The target is a histidine phosphatase family protein from the Terrabacteria group.

Target sequence: MATELYLVRHGEAVANIEPVIGGMRGDRGLTSRGREQCRLLEHRLSRRPMHVDRLVSSTLPRALETAEYVARALGLPVLHDEGLHELRPGEADGLTVQQWRDLYRVGEEPPGTRESYRVFSPGGESWATFLARAGGALTQLVTRHRDETVVAVCHAGIVEASFALAFGLGASAHRVDCAPTNTSLTHWRHRLGPCGEPLWTLVTFNDASHLTNSVLPESPAQDAVPLHGDDRAGTGEERASSTARP

Starting binder sequence: MEELRRRAANGDFDAYEALFRIARENPDEYQAELQQWLFDSPAADLGYAIFKLMSIYLQALEEGDEERAEQLRELLEAFIQAYREFMREEAQ

Predicted complex (target, then binder):
Amino acid sequence: MATELYLVRHGEAVANIEPVIGGMRGDRGLTSRGREQCRLLEHRLSRRPMHVDRLVSSTLPRALETAEYVARALGLPVLHDEGLHELRPGEADGLTVQQWRDLYRVGEEPPGTRESYRVFSPGGESWATFLARAGGALTQLVTRHRDETVVAVCHAGIVEASFALAFGLGASAHRVDCAPTNTSLTHWRHRLGPCGEPLWTLVTFNDASHLTNSVLPESPAQDAVPLHGDDRAGTGEERASSTARP
Amino acid sequence: MEELRRRAANGDFDAYEALFRIARENPDEYQAELQQWLFDSPAADLGYAIFKLMSIYLQALEEGDEERAEQLRELLEAFIQAYREFMREEAQ
Repeated sequence: MATELYLVRHGEAVANIEPVIGGMRGDRGLTSRGREQCRLLEHRLSRRPMHVDRLVSSTLPRALETAEYVARALGLPVLHDEGLHELRPGEADGLTVQQWRDLYRVGEEPPGTRESYRVFSPGGESWATFLARAGGALTQLVTRHRDETVVAVCHAGIVEASFALAFGLGASAHRVDCAPTNTSLTHWRHRLGPCGEPLWTLVTFNDASHLTNSVLPESPAQDAVPLHGDDRAGTGEERASSTARP
Repeated sequence: MEELRRRAANGDFDAYEALFRIARENPDEYQAELQQWLFDSPAADLGYAIFKLMSIYLQALEEGDEERAEQLRELLEAFIQAYREFMREEAQ
């Protein structure tokens, strides 16, 4: 008896292409390209029907907007699950990455501080607290829906958290950086082994075949907005120094 | 075998693939050695993930599913990088 869990990363969002931190306040929904990705996903799901018992979504606007396309193809209502939110940014919600860096990443951390336990900003999550919430939400989905197929519209961080859950990875300073394509499907199969232990099988990772034959323009260079709550966004030197040079 | 393990420890994906193919072709001689190398380490959980993902990757190649294999390679490279960085920190 198995649960089939499909994790769908939301379509390209404004927060993916602008350096704005996209919690509930900062989320500005999908781009035009993101909506096209979602139409292609909807078309794929309509042409190649799969049996789905539950459609669940993160309640962040970019995920809900994506879920509406999926719901039309599946003929299912969208159930809400706030446990599927991306890492919650706290006070930094709606700020630019540079504002976040200037307000919350200045100065030295106390000795012995591990980055994965450092909150993104006050009232937000660290990577560790995010993994605990995401792991709990994913566990509940697979245990509440035994012998069912669940589609969960969510975020890149939730997909990363699913690997941490499935492989028993702790909140390490060296995260596995896996960023699935917007609207891709990642398919886990969950069952109990002979001793009642959870068994996670990765069936497919990052299946975006509905995008391969499209004429979508290339995604803008992946914005390095940190999903893992550290200041190593990969864009700091060029962006930070250019505004101060006379 | 030792050279391949040295290259794999430095993050060389082709070395990982070669080690796994050798172990699959010669299971009595090399399967236990490969598992011991991956699982008897401070990063055994990442080693286990790499072992599972390589098996899926090689299966995708056998099936001729090149798009799936490339996506799995990208994922594997992320795990291999994490394994390498963890091992570097433990050596310090």

All structures and binding effects described here are predicted by computation rather than measured.

The first design makes the replacement A49→E in the starting binder, the initial reference, and is predicted to impair binding severely. Binder A49, in helix 4, rests against target F167, whereas the glutamate variant cannot be placed reliably on the target. A larger, charged side chain probably fits poorly against this aromatic ring.

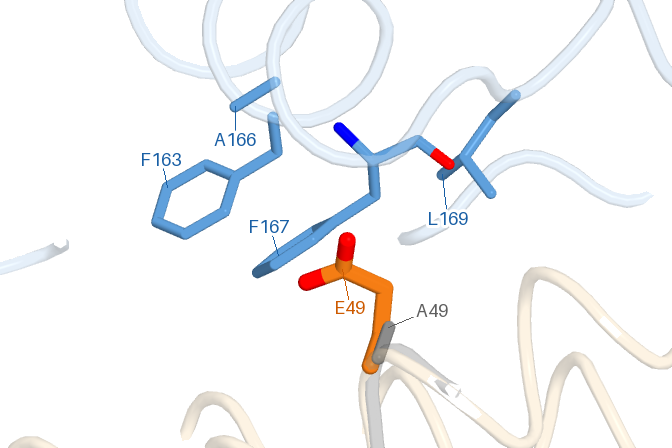
A49→E overlaid on the reference pose, with the old side chain in gray, the new one in orange and target F163, A166, F167 and L169 in blue. Dashes in these pictures mark polar contacts in a single prediction; the text counts only contacts that most of the models share.

Together, L75→N and F79→R are predicted to impair binding greatly. Both lie in binder helix 5, where L75 contacts target F163, C178 and F205, and F79 contacts target F163, F167 and V176. No dependable binding mode remains. Polar side chains presumably suit this hydrophobic patch badly, although the two effects cannot be separated.

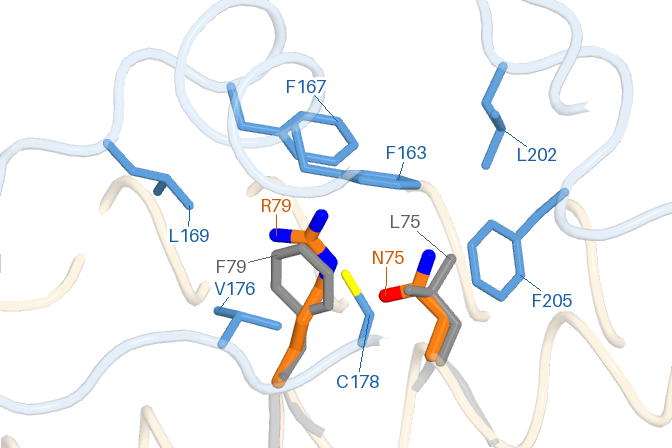
L75→N and F79→R overlaid on the reference pose, with target F163, F167, V176, C178 and F205.

For K52→L with A78→E, the prediction is a large impairment of binding. In the reference, binder K52 lies against target F167, and binder A78 grazes target V176 and D177. The variant's placement is uncertain. Leucine may fit the ring less well than the flexible lysine chain, or glutamate may be repelled by D177.

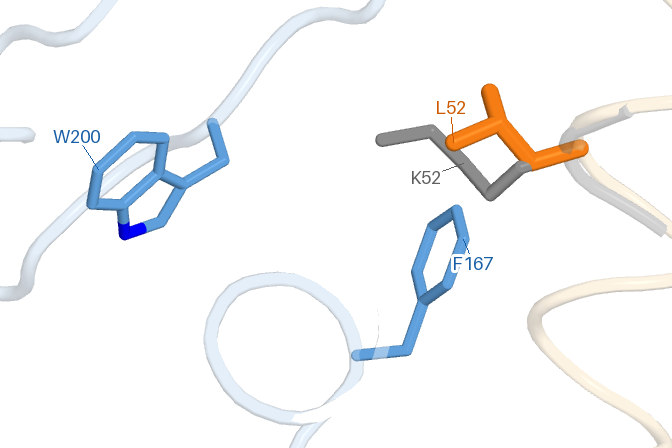
K52→L overlaid on the reference pose, beside target F167 and W200.

D45→I, in binder helix 4, is predicted to impair binding. The aspartate contacts target L169, and although a hydrophobic residue might seem a better partner for leucine, the variant yields no trustworthy complex. The branched shape of isoleucine may be hard to accommodate here.

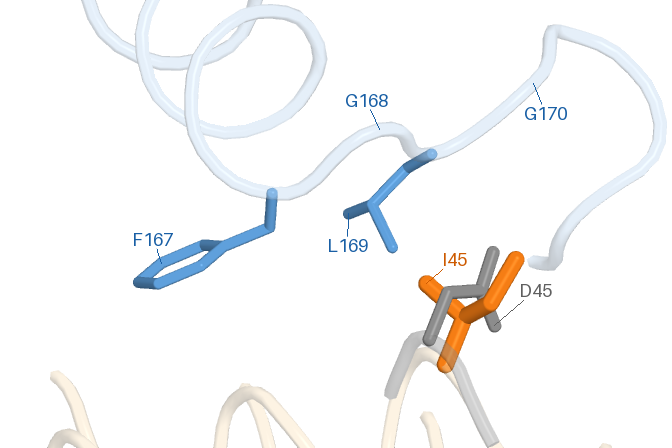
D45→I beside target F167, G168, L169 and G170.

The design carrying I80→E, in binder helix 5, has impaired predicted binding. I80 makes no consistent contact with the target, yet the variant lacks a well-defined bound position. The contacts do not explain this, though isoleucine may support the binder's own fold.

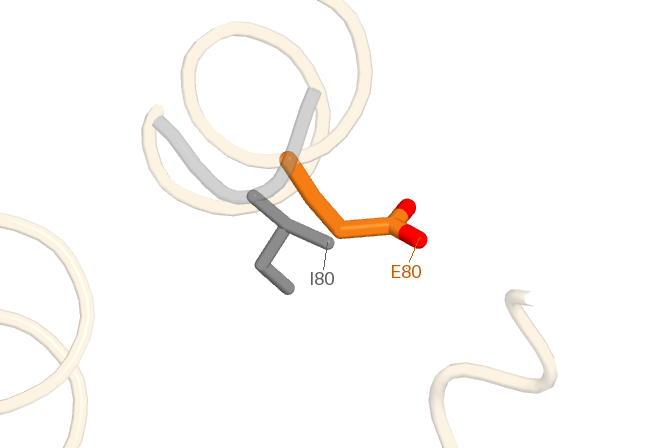
The site of I80→E, with no target residue near enough to be drawn.

Combining D45→G with F86→A is predicted to improve binding greatly. Binder G45 only brushes target L169, which the aspartate lay against. In helix 5, binder F86 skimmed target S172 and H174, whereas A86 settles against H174. Smaller side chains may let the helices seat more comfortably, but neither replacement can be credited alone. This design becomes the reference.

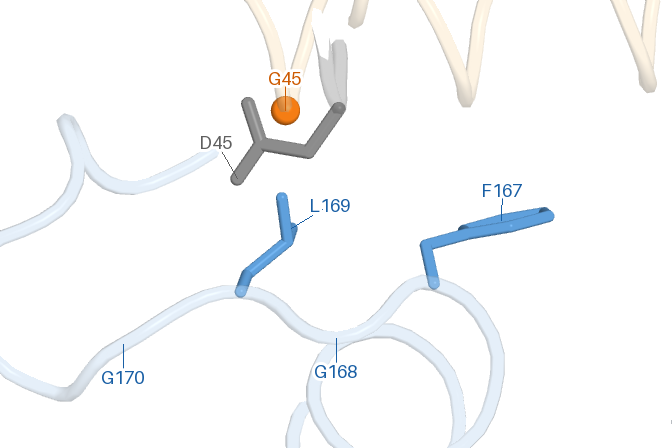
D45→G beside target F167, G168, L169 and G170.

L46→F is predicted to impair binding sharply relative to the new reference. Binder L46, in helix 4, contacts target L169, and with phenylalanine the binder no longer docks convincingly. Since both residues are hydrophobic, the likely problem is the size or shape of the ring.

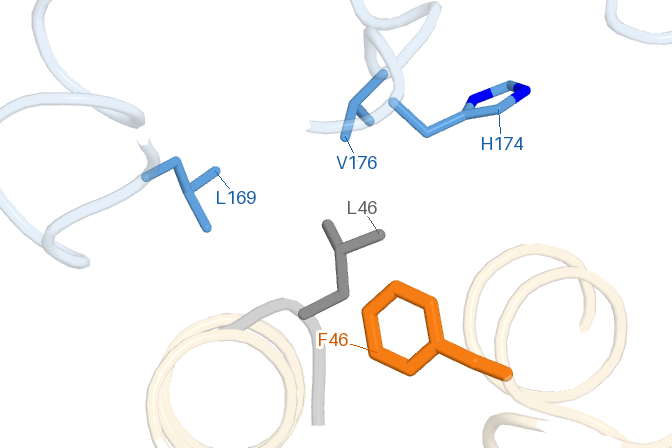
L46→F overlaid on the reference pose, with target L169, H174 and V176.

With L53→M, also in binder helix 4, predicted binding is greatly impaired. Leucine and methionine both contact target F167, so the contacts alone do not account for the loss. The more flexible methionine may fill the space less snugly.

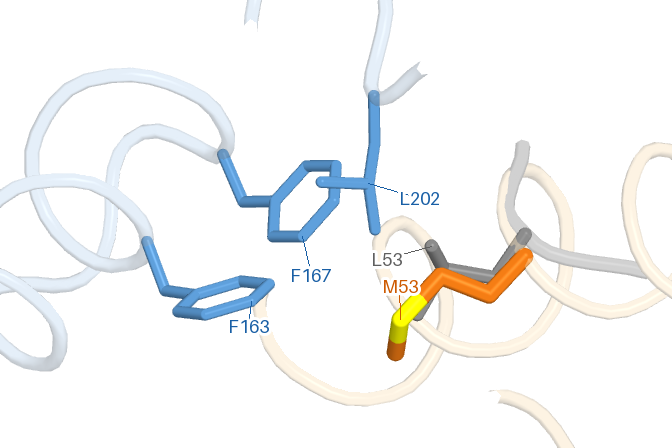
L53→M among target F163, F167 and L202.

The replacement L72→A, in binder helix 5, is predicted to impair binding strongly. L72 touches target L202 only lightly, and alanine keeps no stable target contact. Elsewhere, binder Q71 gains contact with target F205, while binder E85 loses target H174. These changes suggest that the leucine helps to position the helix.

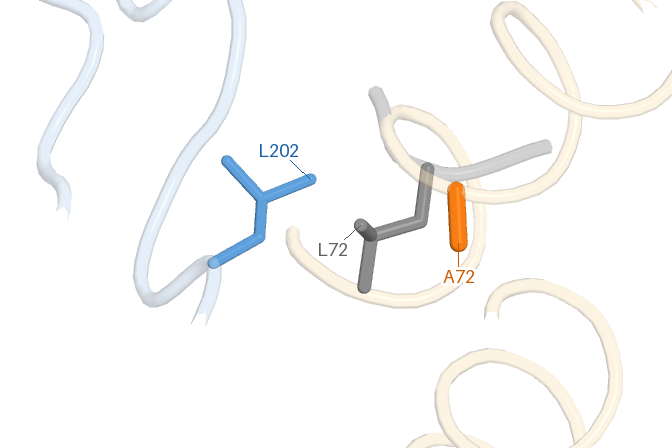
L72→A next to target L202.

Pairing R68→F with L75→M greatly impairs predicted binding. Binder R68, in helix 5, lies against target V203 and hydrogen-bonds to its backbone, while binder L75 sits among target F163, C178 and F205. The variant has no reliable bound arrangement. A phenylalanine side chain cannot make that hydrogen bond, and methionine may fit the patch less well, so either could be responsible.

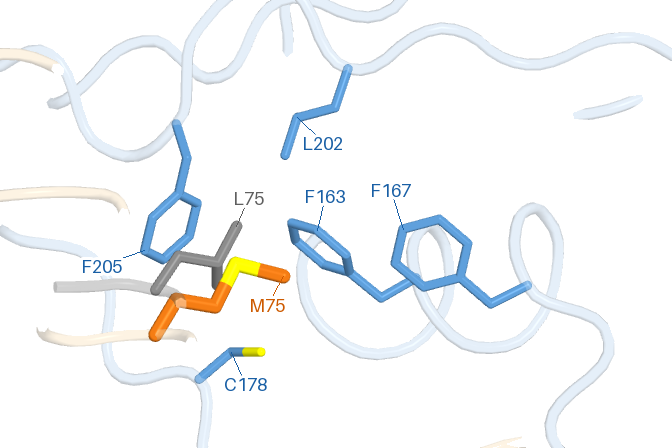
L75→M among target F163, F167, C178, L202 and F205.

E74→R, in binder helix 5, is predicted to improve binding. The glutamate makes marginal contact with target N206, whereas the arginine lies near target R245, a pairing of positive charges that should not itself help. The benefit may be indirect: binder Q71 now contacts target F205 and N206 and hydrogen-bonds to N206, and binder E67 is no longer close to the similarly charged target D207. This design becomes the reference, retaining G45 and A86.

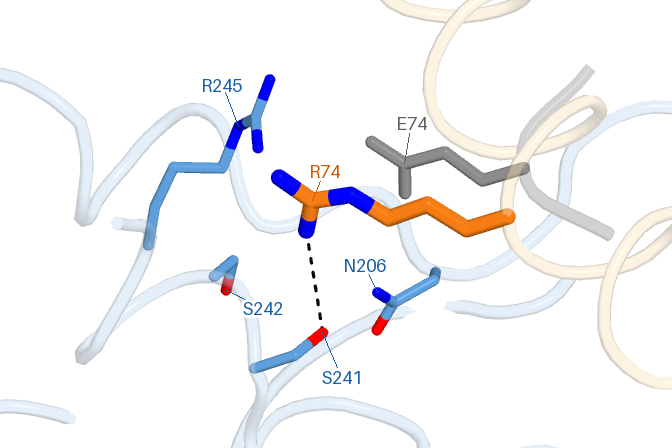
E74→R with target N206, S241, S242 and R245.

For F79→M, a severe impairment of binding is predicted. Binder M79 reaches the same target residues as the phenylalanine, namely F163, F167 and V176, so no lost partner explains the result. A broad, rigid ring probably complements the two target phenylalanines better than a narrow, flexible chain.

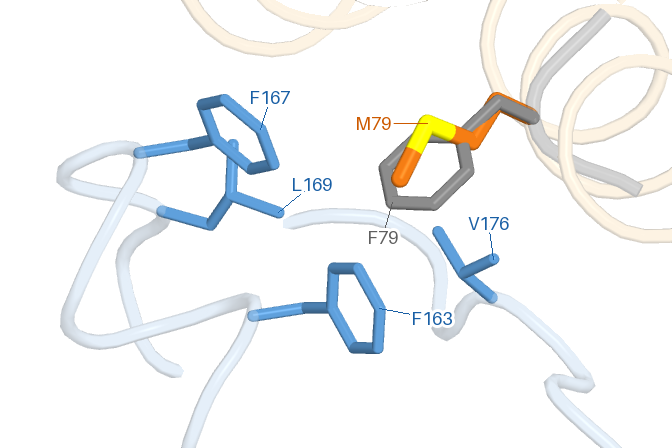
F79→M among target F163, F167, L169 and V176.

Introducing L38→Y in binder helix 3 is predicted to impair binding. Neither residue has a persistent target contact, so the interface offers no direct explanation. The larger tyrosine might disturb packing within the binder.

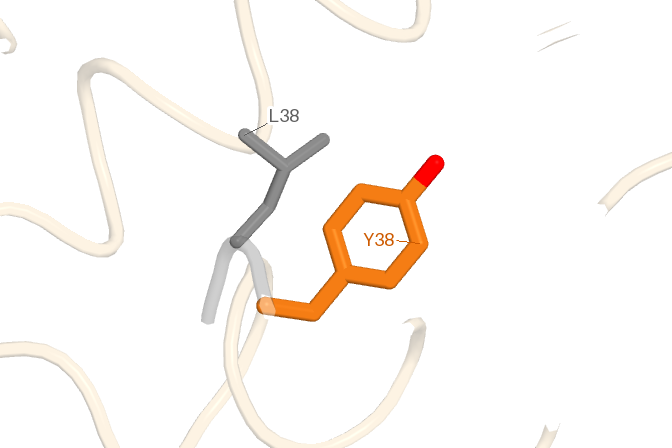
L38→Y with the reference binder overlaid on the variant's pose and no target residue near enough to be drawn.

A86→E leaves predicted binding essentially unchanged. Binder A86 rests against target H174, whereas the glutamate hydrogen-bonds to the backbone of that residue. One interaction may compensate for the other, and the position evidently tolerates more than a very small side chain. The reference keeps alanine.

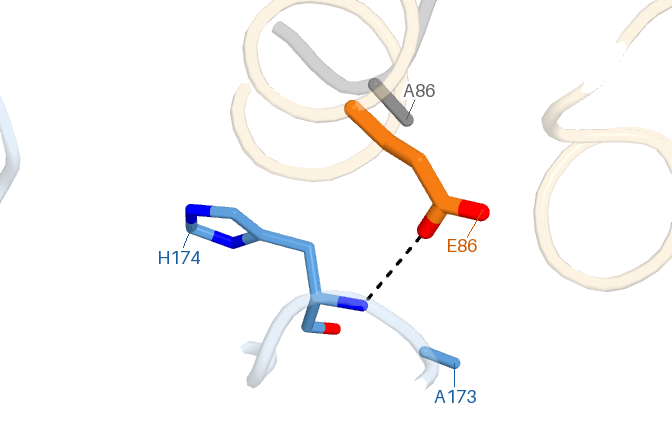
A86→E beside target A173 and H174.

Q71→V and R74→Y together are predicted to impair binding greatly. Binder V71 still touches target F205 but loses the glutamine's contact and hydrogen bond with target N206. Binder Y74 also meets F205, in place of the arginine's approach to target R245, and binder R68 gains a hydrogen bond to the backbone of target L202. Losing the N206 interaction plausibly outweighs these gains, though neither replacement is tested alone.

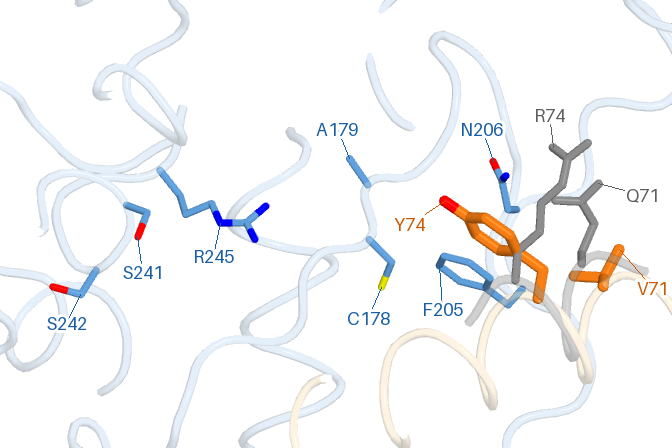
Q71→V and R74→Y with target C178, F205, N206 and R245.

The best design overall carries D45→G, E74→R and F86→A, which together are predicted to improve binding greatly over the starting binder. Its interface is modelled with confidence.

Final binder sequence: MEELRRRAANGDFDAYEALFRIARENPDEYQAELQQWLFDSPAAGLGYAIFKLMSIYLQALEEGDEERAEQLRRLLEAFIQAYREAMREEAQ

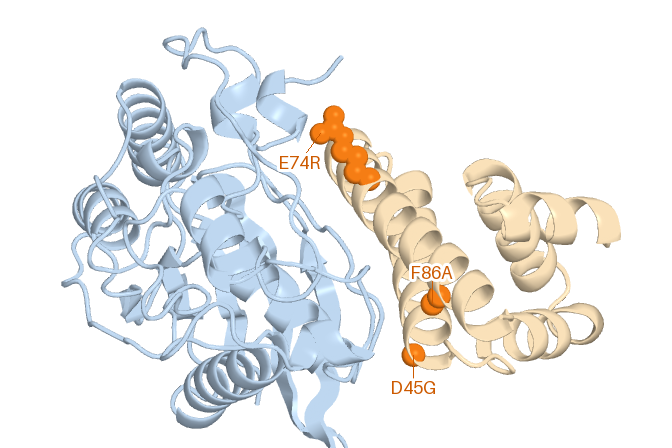
The final complex, with the target in pale blue, the binder in pale orange and the side chains that differ from the start as orange spheres.

For this target, the predictions favor a closely fitted hydrophobic face on binder helices 4 and 5. Binder Y48, A49, K52 and L53 surround target F167, while binder L46 and I56 meet target L169 and L202, respectively. Binder L75, F79 and A82 cover the patch formed by target F163, F167, V176, C178 and F205. Shape appears to matter as well as hydrophobicity: among the residues tried, the preferences are a small alanine at 49, leucine at 46 and 53, and an aromatic ring at 79. Leucine also seems suited to 75, although it is replaced only in combinations.

Around this core, the favored design has hydrogen-bonding side chains, with binder R68 reaching the backbone of target V203 and binder Q71 reaching target N206. Arginine is preferred to glutamate at binder position 74, perhaps indirectly. Binder G45 and A86 are favored as a pair, with E85 and A86 meeting target H174, and position 86 also accepts glutamate. The predictions argue against adding charge to the hydrophobic core, placing isoleucine at 45, or treating methionine as an equivalent of leucine or phenylalanine. They also favor keeping binder L38, L72 and I80, despite their having little or no contact with the target.